# Fitting a nanobody to an ASCH domain protein

How do you get a few flexible loops to hold on to a surface that is partly oily and partly charged? The site we consider here brings together a helix, strands and their connecting loops, with aliphatic side chains lying beside acidic ones. Burying the first kind usually pays, while pulling water away from the second carries a cost.

Our target was an ASCH domain-containing protein from Desulfurella, possibly just one domain of it: MIAKENLKTIICQKAQDLEVGQYLDIRSYKRNRSVLLVRLQDSYRLIENGFRKLDINLDFDGLKAILKIIERIEFPRSHTIRIYKMDNFDETKMNLKRKKL

The starting binder was a nanobody of 125 residues: QVQLVESGGGSVQAGGSLRLSCVASGDTFSIYRVGWFRQAPGKEREGVAALLPLVDKTYYADSVKGRFTVSLDNAKNTVYLQMNSLKPEDTALYYCAASTVLFGGFRPASRYDYWGQGTQVTVSA

Predicted starting complex, target first:
Amino acid sequence: MIAKENLKTIICQKAQDLEVGQYLDIRSYKRNRSVLLVRLQDSYRLIENGFRKLDINLDFDGLKAILKIIERIEFPRSHTIRIYKMDNFDETKMNLKRKKL
Amino acid sequence: QVQLVESGGGSVQAGGSLRLSCVASGDTFSIYRVGWFRQAPGKEREGVAALLPLVDKTYYADSVKGRFTVSLDNAKNTVYLQMNSLKPEDTALYYCAASTVLFGGFRPASRYDYWGQGTQVTVSA
């Protein structure tokens, strides 16, 4: 559980510690909105599923740029944000409209 | 496939202004970064400005900061470079470029996937 004021700092720190295939699951306190951040070889995949739907690739500096917007859109009144480090991202369980591997 | 077409180049005297346009067509919804580059004769191509529309961020080279402004017209799929207080040193072939990856910061030309053919800007003393 992370206070909103520290969201960008904590997410950036945890993102740098991810191994390829690991991901962060970032949720509102009520778990009704989510942002997933998947570590790729030289980048990240960010999947936003809340008030907005987004599925994009970005680098670490791009992550820093988008987190301010994500905080405003997905966590506008949240005092506490849930962050879980997960292994083995599985696209087939995410109900995404993309080709499966 | 994305196509980029620049326009708006020309000749102007020092202190003048020009607005360059970069019209994008094709699969434009996959574009997350647009950059402006320039290359003067005998020099390396250098980054001038960049726009990240999704996060409303812009970046500028120090040499143009305060004089150039990059902007987007989503309805026209057009990125503009407004160039004010032009100097002879701004004389170059100007290119727009696009990337399918949301890079932050200023990035070299090699990180861009699509390129226009360029438009010439000439600033006389």

Every structure and binding effect described here was predicted by computer, and none was measured in a laboratory. Residues are numbered sequentially along each chain, without an antibody numbering scheme, and CDR1, CDR2 and CDR3 are the nanobody's recognition loops. A script chose the mutations, each time applying them to the best design so far. The starting design could not be placed reliably on the target, so we began without any dependable contacts.

## 1. Gly105→Leu and Arg107→Lys

We started in the binder's CDR3 with Gly105→Leu and Arg107→Lys, at positions with no known partners. The variant was a poorer predicted binder than the starting design. Its placement was also uncertain, so contacts could not explain the decline.

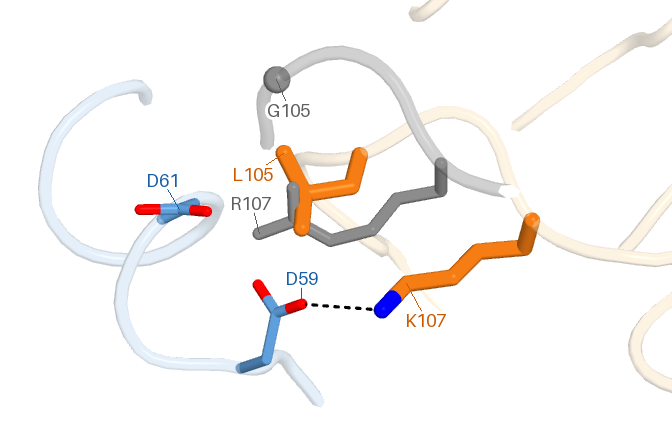
Gly105→Leu and Arg107→Lys are shown with target Asp59 and Asp61, with old side chains in gray, new ones in orange and target residues in blue. Here and below, any dashes link polar atoms that lie close in one sampled model; the text goes by what most predictions agree on, which may be fewer bonds.

## 2. Gly104→Arg and Arg107→Ser

Gly104→Arg and Arg107→Ser moved a positive charge along the binder's CDR3, between two positions without established contacts. This pair was predicted to be damaging. No dependable complex emerged, and we could not tell which mutation mattered.

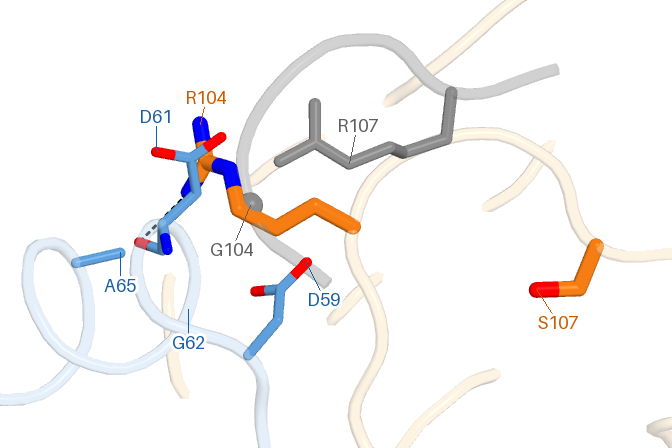
Gly104→Arg and Arg107→Ser appear with target Asp59, Asp61, Gly62 and Ala65.

## 3. Gly104→Arg and Gly105→Ser

Next, Gly104→Arg and Gly105→Ser replaced adjacent CDR3 glycines, neither with an assigned partner. By the score, the variant was inferior, and its position stayed unresolved. Glycine permits backbone angles that other residues resist, so the loop may have lost useful freedom.

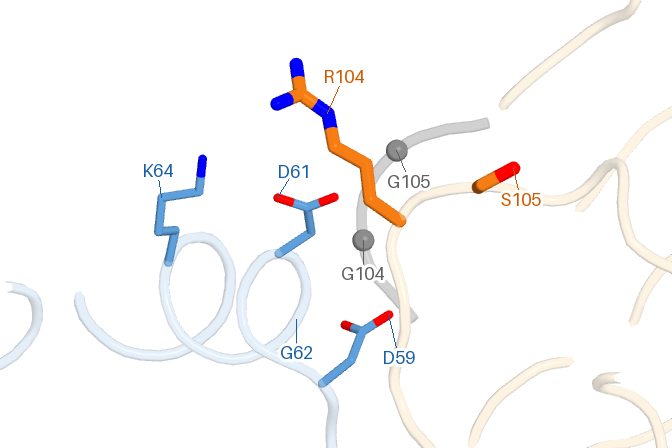
Gly104→Arg and Gly105→Ser are drawn with target Asp59, Asp61, Gly62 and Lys64.

## 4. Val55→Ile and Leu102→Ser

Val55→Ile enlarged a side chain in the binder's CDR2, while Leu102→Ser made one in CDR3 small and polar. What the originals touched was unknown. We got a poorer predicted binder, with no trustworthy geometry to separate the two effects.

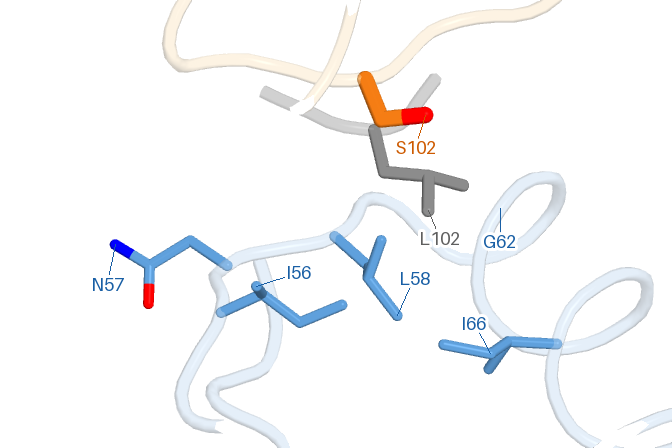
Leu102→Ser is shown with target Ile56, Asn57, Leu58, Gly62 and Ile66.

## 5. Leu54→Arg

Leu54→Arg put a charge in the binder's CDR2, replacing a leucine whose contacts were still undefined. The mutation was predicted to be damaging. The complex remained uncertain, but a single change gave us a clue: this position might prefer leucine's compact, nonpolar shape.

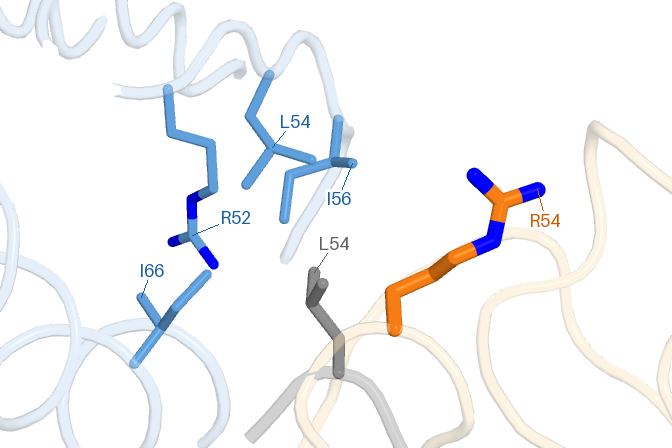
Binder Leu54→Arg appears with target Arg52, Leu54, Ile56 and Ile66.

## 6. Val55→Trp and Gly105→Leu

Val55→Trp in CDR2 and Gly105→Leu in CDR3 added hydrophobic bulk at two binder positions without known contacts. The result was inferior by the score. Extra oily surface did not produce a convincing arrangement on the target.

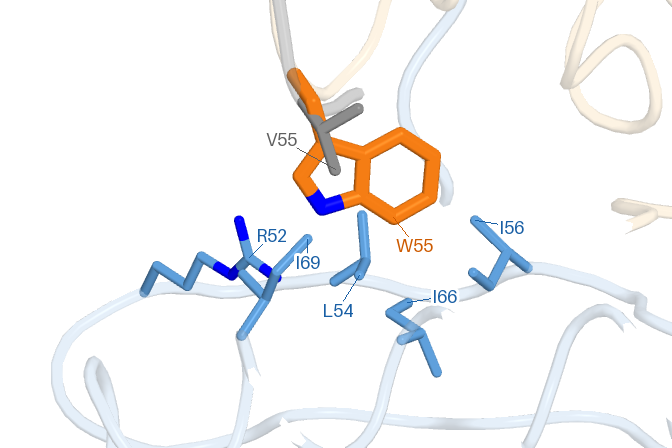
Val55→Trp is shown with target Arg52, Leu54, Ile56, Ile66 and Ile69, with the old binder laid onto the new pose.

## 7. Leu102→His

Leu102→His exchanged an aliphatic CDR3 side chain, as yet without a defined partner, for a polar ring. This variant was a poorer predicted binder. Although it could not be placed with confidence, the lone mutation suggested that leucine's shape or hydrophobicity was useful here.

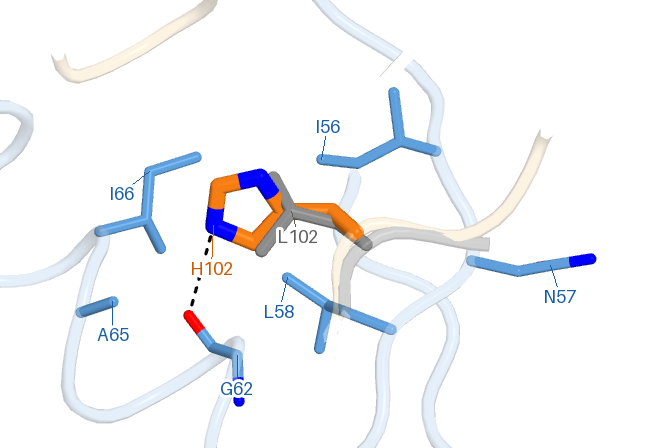
Leu102→His is drawn with target Ile56, Asn57, Leu58, Gly62, Ala65 and Ile66.

## 8. Tyr32→Ala and Leu54→Asn

Tyr32→Ala removed a ring from the binder's CDR1, and Leu54→Asn brought an amide into CDR2. Neither original had dependable contacts. Together the mutations were predicted to be damaging. Both gave up nonpolar surface, but without a settled complex that explanation remained a guess.

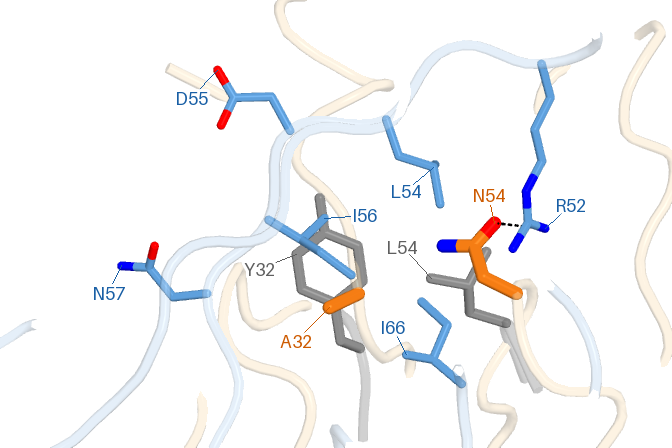
Binder Tyr32→Ala and Leu54→Asn appear with target Arg52, Leu54, Asp55, Ile56, Asn57 and Ile66.

## 9. Leu54→Phe and Leu102→Asn

Leu54→Phe in CDR2 and Leu102→Asn in CDR3 replaced two binder leucines whose partners were unknown. The score judged this variant inferior. Its placement was unreliable too, leaving open whether the larger ring, the polar amide or both were responsible.

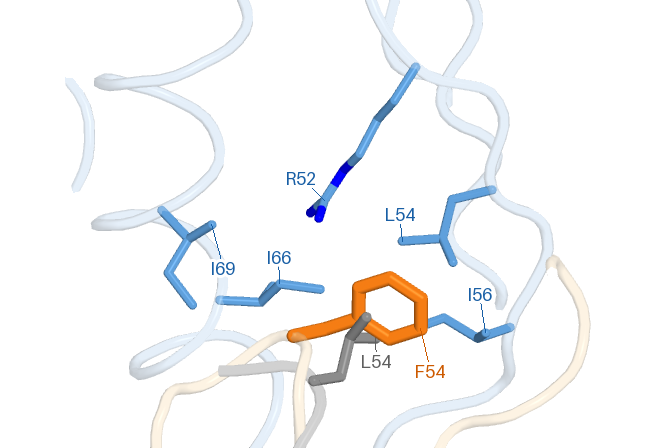
Binder Leu54→Phe is shown with target Arg52, Leu54, Ile56, Ile66 and Ile69.

## 10. Tyr32→His and Lys57→Arg

Tyr32→His put a smaller ring in the binder's CDR1, and Lys57→Arg kept a positive charge in CDR2. Neither old residue had an established contact. This variant was a far better predicted binder, and it became the best design so far.

Now we had an interface to look at. Binder His32 rested against Ile56 on a target strand, and binder Arg57 lay against Ala65 on the helix, though close to the like charge of target Lys68. Histidine may have fitted the strand more neatly than tyrosine, and arginine's flat end may have offered more packing surface than lysine. Because they arrived together, neither could claim the gain alone.

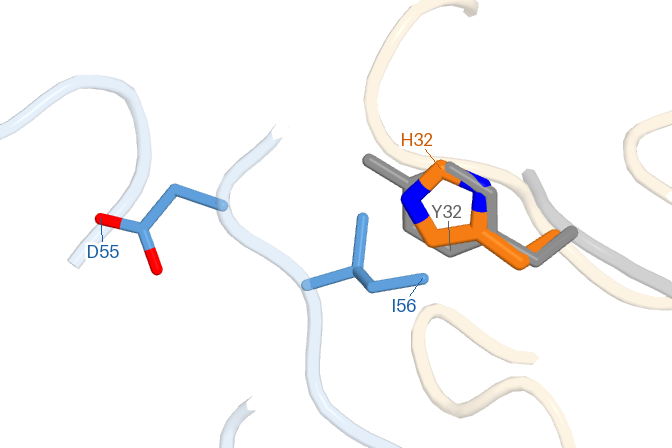
Tyr32→His is drawn with target Asp55 and Ile56.

## 11. Ser30→Tyr and Thr100→Leu

With His32 and Arg57 carried forward, we came to Ser30→Tyr in CDR1 and Thr100→Leu in CDR3. Binder Ser30 had no persistent contact, and Thr100 only grazed target Asn57. The pair was predicted to be damaging. Tyr30 found no steady partner and Leu100 still just brushed Asn57, so the contacts did not account for the loss.

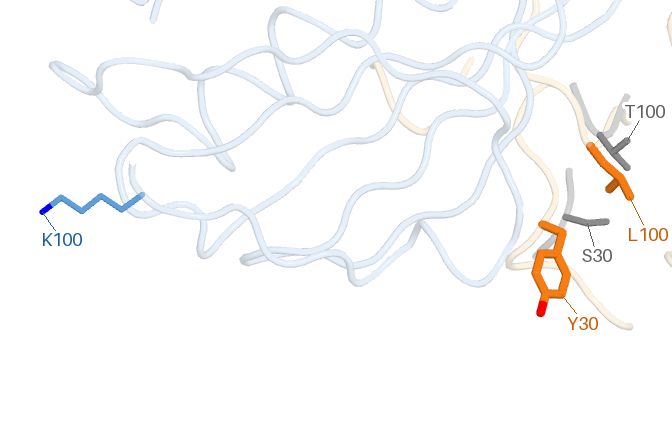
Binder Ser30→Tyr and Thr100→Leu appear with target Lys100.

## 12. His32→Trp and Phe103→Lys

His32→Trp enlarged the CDR1 ring resting on target Ile56, while Phe103→Lys replaced a CDR3 ring lying against target Asp59. The variant was far inferior by the score, and it no longer had a reliable place on the target. Tryptophan may have been too large, or lysine may have lost packing that an opposite charge could not repay.

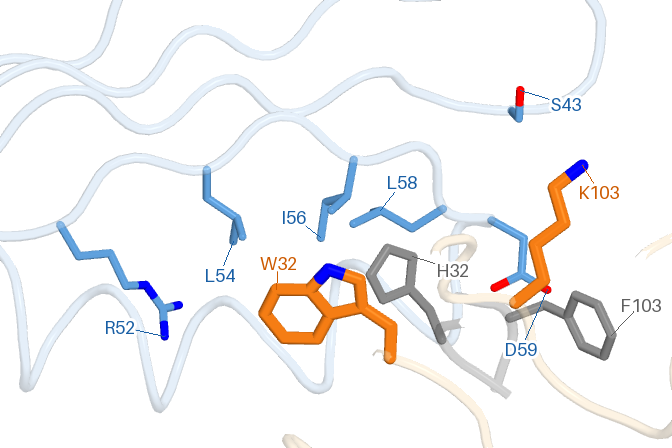
His32→Trp and Phe103→Lys are shown with target Ser43, Arg52, Leu54, Ile56, Leu58 and Asp59.

## 13. Ser30→Tyr

Here Ser30→Tyr was made alone, at a CDR1 position that had no lasting contact with the target. It gave a poorer predicted binder. The tyrosine made no steady contact either, so any effect was probably indirect, perhaps through loop shape. This mutation could also have contributed to the decline in variant 11.

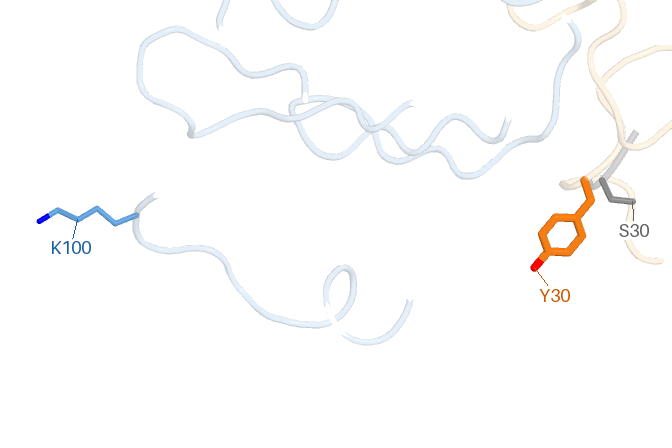
Binder Ser30→Tyr is drawn with target Lys100.

## 14. Leu102→Asn and Gly104→Ala

Leu102→Asn and Gly104→Ala altered a closely engaged stretch of CDR3. Binder Leu102 nestled against target Ile56, Leu58 and Gly62, and its backbone hydrogen-bonded to the backbones of target Asn57 and Asp59. Binder Gly104 made a backbone hydrogen bond to Asp59.

The combination was predicted to be severely damaging, and the defined complex was lost. Asparagine probably suited that oily patch badly, and even alanine's methyl group could have disturbed the backbone at position 104. We could not divide the effect between them.

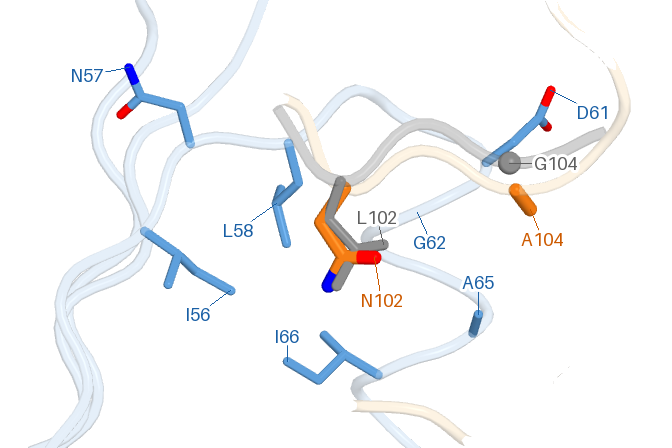
Leu102→Asn and Gly104→Ala are shown with target Ile56, Asn57, Leu58, Asp61, Gly62, Ala65 and Ile66, with the variant laid onto the earlier design's pose.

## 15. Leu102→His and Arg111→Lys

Leu102→His replaced the same CDR3 leucine, seated against target Ile56, Leu58 and Gly62. Alongside it, Arg111→Lys changed a CDR3 residue that only skimmed target Asp59. We obtained a far poorer predicted binder, with no dependable placement. Histidine was the likelier cause, since it had been unfavorable alone in variant 7 and every replacement of Leu102 had been more polar. A contribution from Lys111 remained possible.

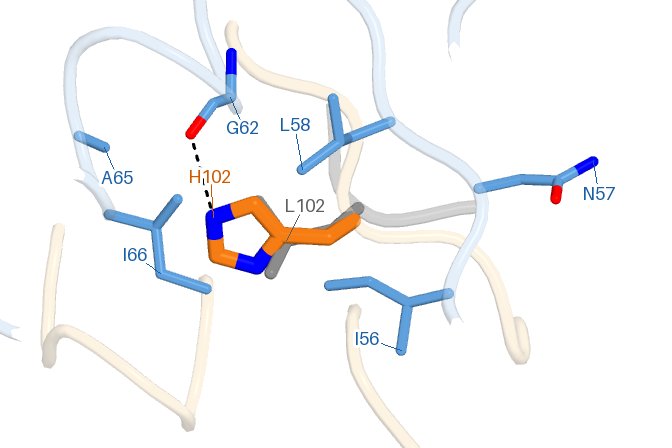
Leu102→His appears with target Ile56, Asn57, Leu58, Gly62, Ala65 and Ile66.

## 16. Phe103→Leu and Arg107→Gly

Phe103→Leu and Arg107→Gly both made CDR3 side chains smaller. Binder Phe103 lay against target Asp59, and Arg107 formed salt bridges with target Asp59 and Asp61. The variant was superior by the score and took over as the best design so far.

Binder Leu103 kept the contact with Asp59, Gly107 had no regular partner, and Leu102 now also reached target Ile66. The salt bridges were therefore dispensable in this setting, perhaps because exposed ion pairs often gain little over contact with water. The loop may have settled more snugly against the helix, although we could not credit either mutation separately.

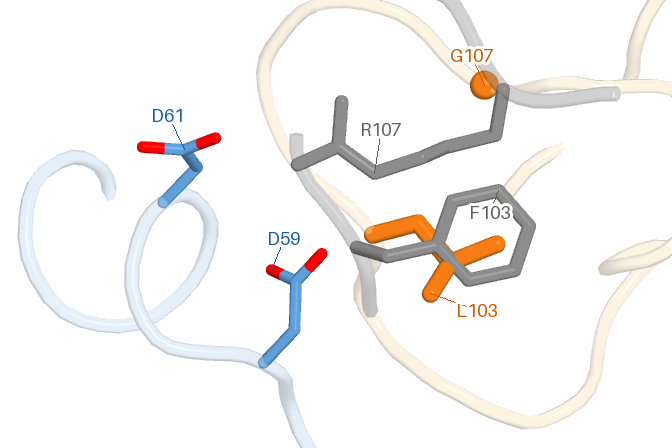
Phe103→Leu and Arg107→Gly are drawn with target Asp59 and Asp61.

## 17. Thr100→Ser and Val101→His

On the design now carrying Leu103 and Gly107, Thr100→Ser and Val101→His changed neighboring CDR3 residues. Binder Thr100 had only a glancing contact with target Asn57, while Val101 sat against target Asn57 and Leu58. The mutations were predicted to be strongly damaging, and the binder's position became uncertain. Both removed β-branched side chains, which favor an extended backbone, so the loop may have lost its alignment with the target strand. Histidine may also have fitted poorly in valine's place.

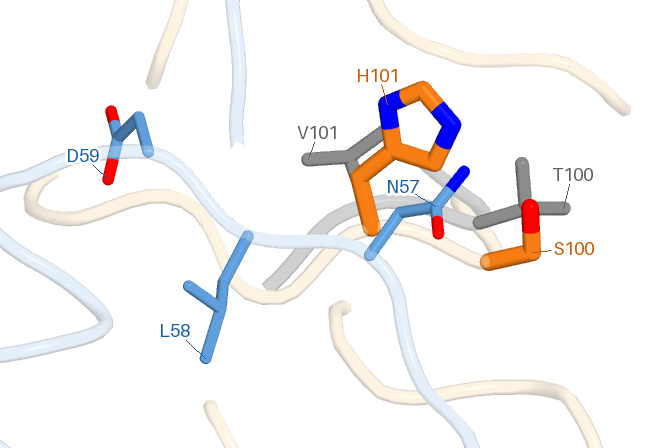
Thr100→Ser and Val101→His appear with target Asn57, Leu58 and Asp59.

## 18. Phe106→Lys

Phe106→Lys replaced a CDR3 ring that made no sustained contact with the target. This mutation was predicted to be advantageous, and it was kept. Lys106 had no steady partner either, so direct contacts did not explain the gain. Lysine may have been more comfortable facing water, or may have felt a distant attraction to the target's aspartates.

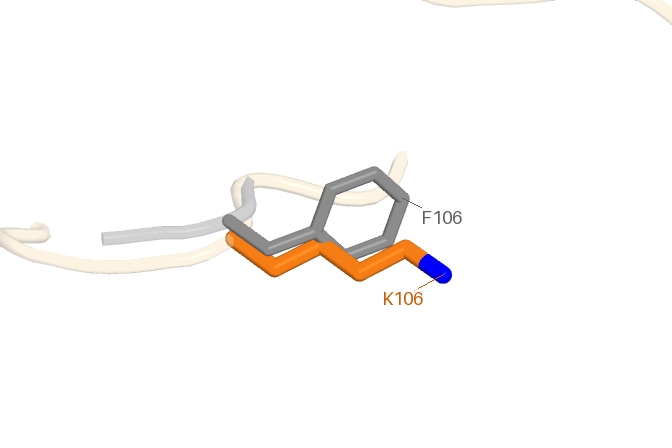
Phe106→Lys is shown with no target residue close enough to be drawn.

## What this target wants from a binder

Variant 18 was the best design overall, a far better predicted binder than the start, with a confidently modelled interface. It carried Tyr32→His, Lys57→Arg, Phe103→Leu, Phe106→Lys and Arg107→Gly.

Its sequence was: QVQLVESGGGSVQAGGSLRLSCVASGDTFSIHRVGWFRQAPGKEREGVAALLPLVDRTYYADSVKGRFTVSLDNAKNTVYLQMNSLKPEDTALYYCAASTVLLGGKGPASRYDYWGQGTQVTVSA

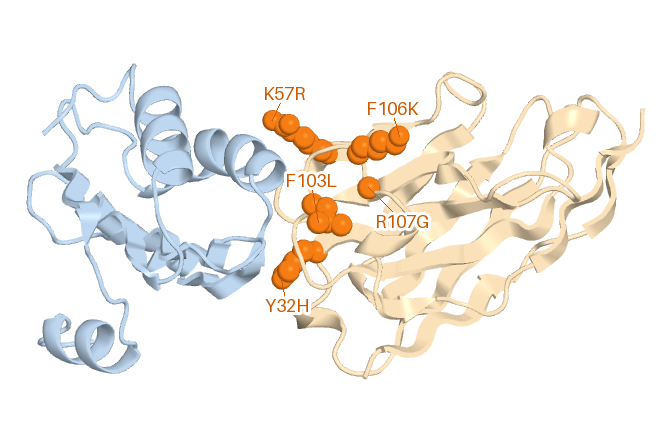
The whole final complex is shown with the target in pale blue, the binder in pale orange and the side chains that differ from the start as orange spheres.

The predictions favored a CDR3 running along the target strand. At its center, binder Leu102 packed against target Ile56, Leu58, Gly62 and Ile66 while its backbone paired with Asn57 and Asp59. Around it, they favored a compact valine at binder position 101 against target Asn57 and Leu58, a nonpolar leucine at 103 against Asp59, and a glycine at 104 with its backbone bonded to Asp59.

The other loops completed the interface. Binder His32 offered a modest ring to target Ile56, and the aliphatic binder Leu54 covered target Leu54 and Ile56. On the helix, binder Val55 met target Ala65, Ile66 and Ile69, with binder Arg57 also resting on Ala65.

The predictions argued against polar residues at binder position 102, arginine at 54 and tyrosine at 30. With less certainty, since those mutations came in pairs, they also disfavored larger side chains at 32, 54, 55, 101 and 104, and lysine at 103. They accepted glycine at 107 and preferred lysine at 106. Above all, they favored well-fitted hydrophobic packing and backbone hydrogen bonds, with no need for a salt bridge to the target's aspartates.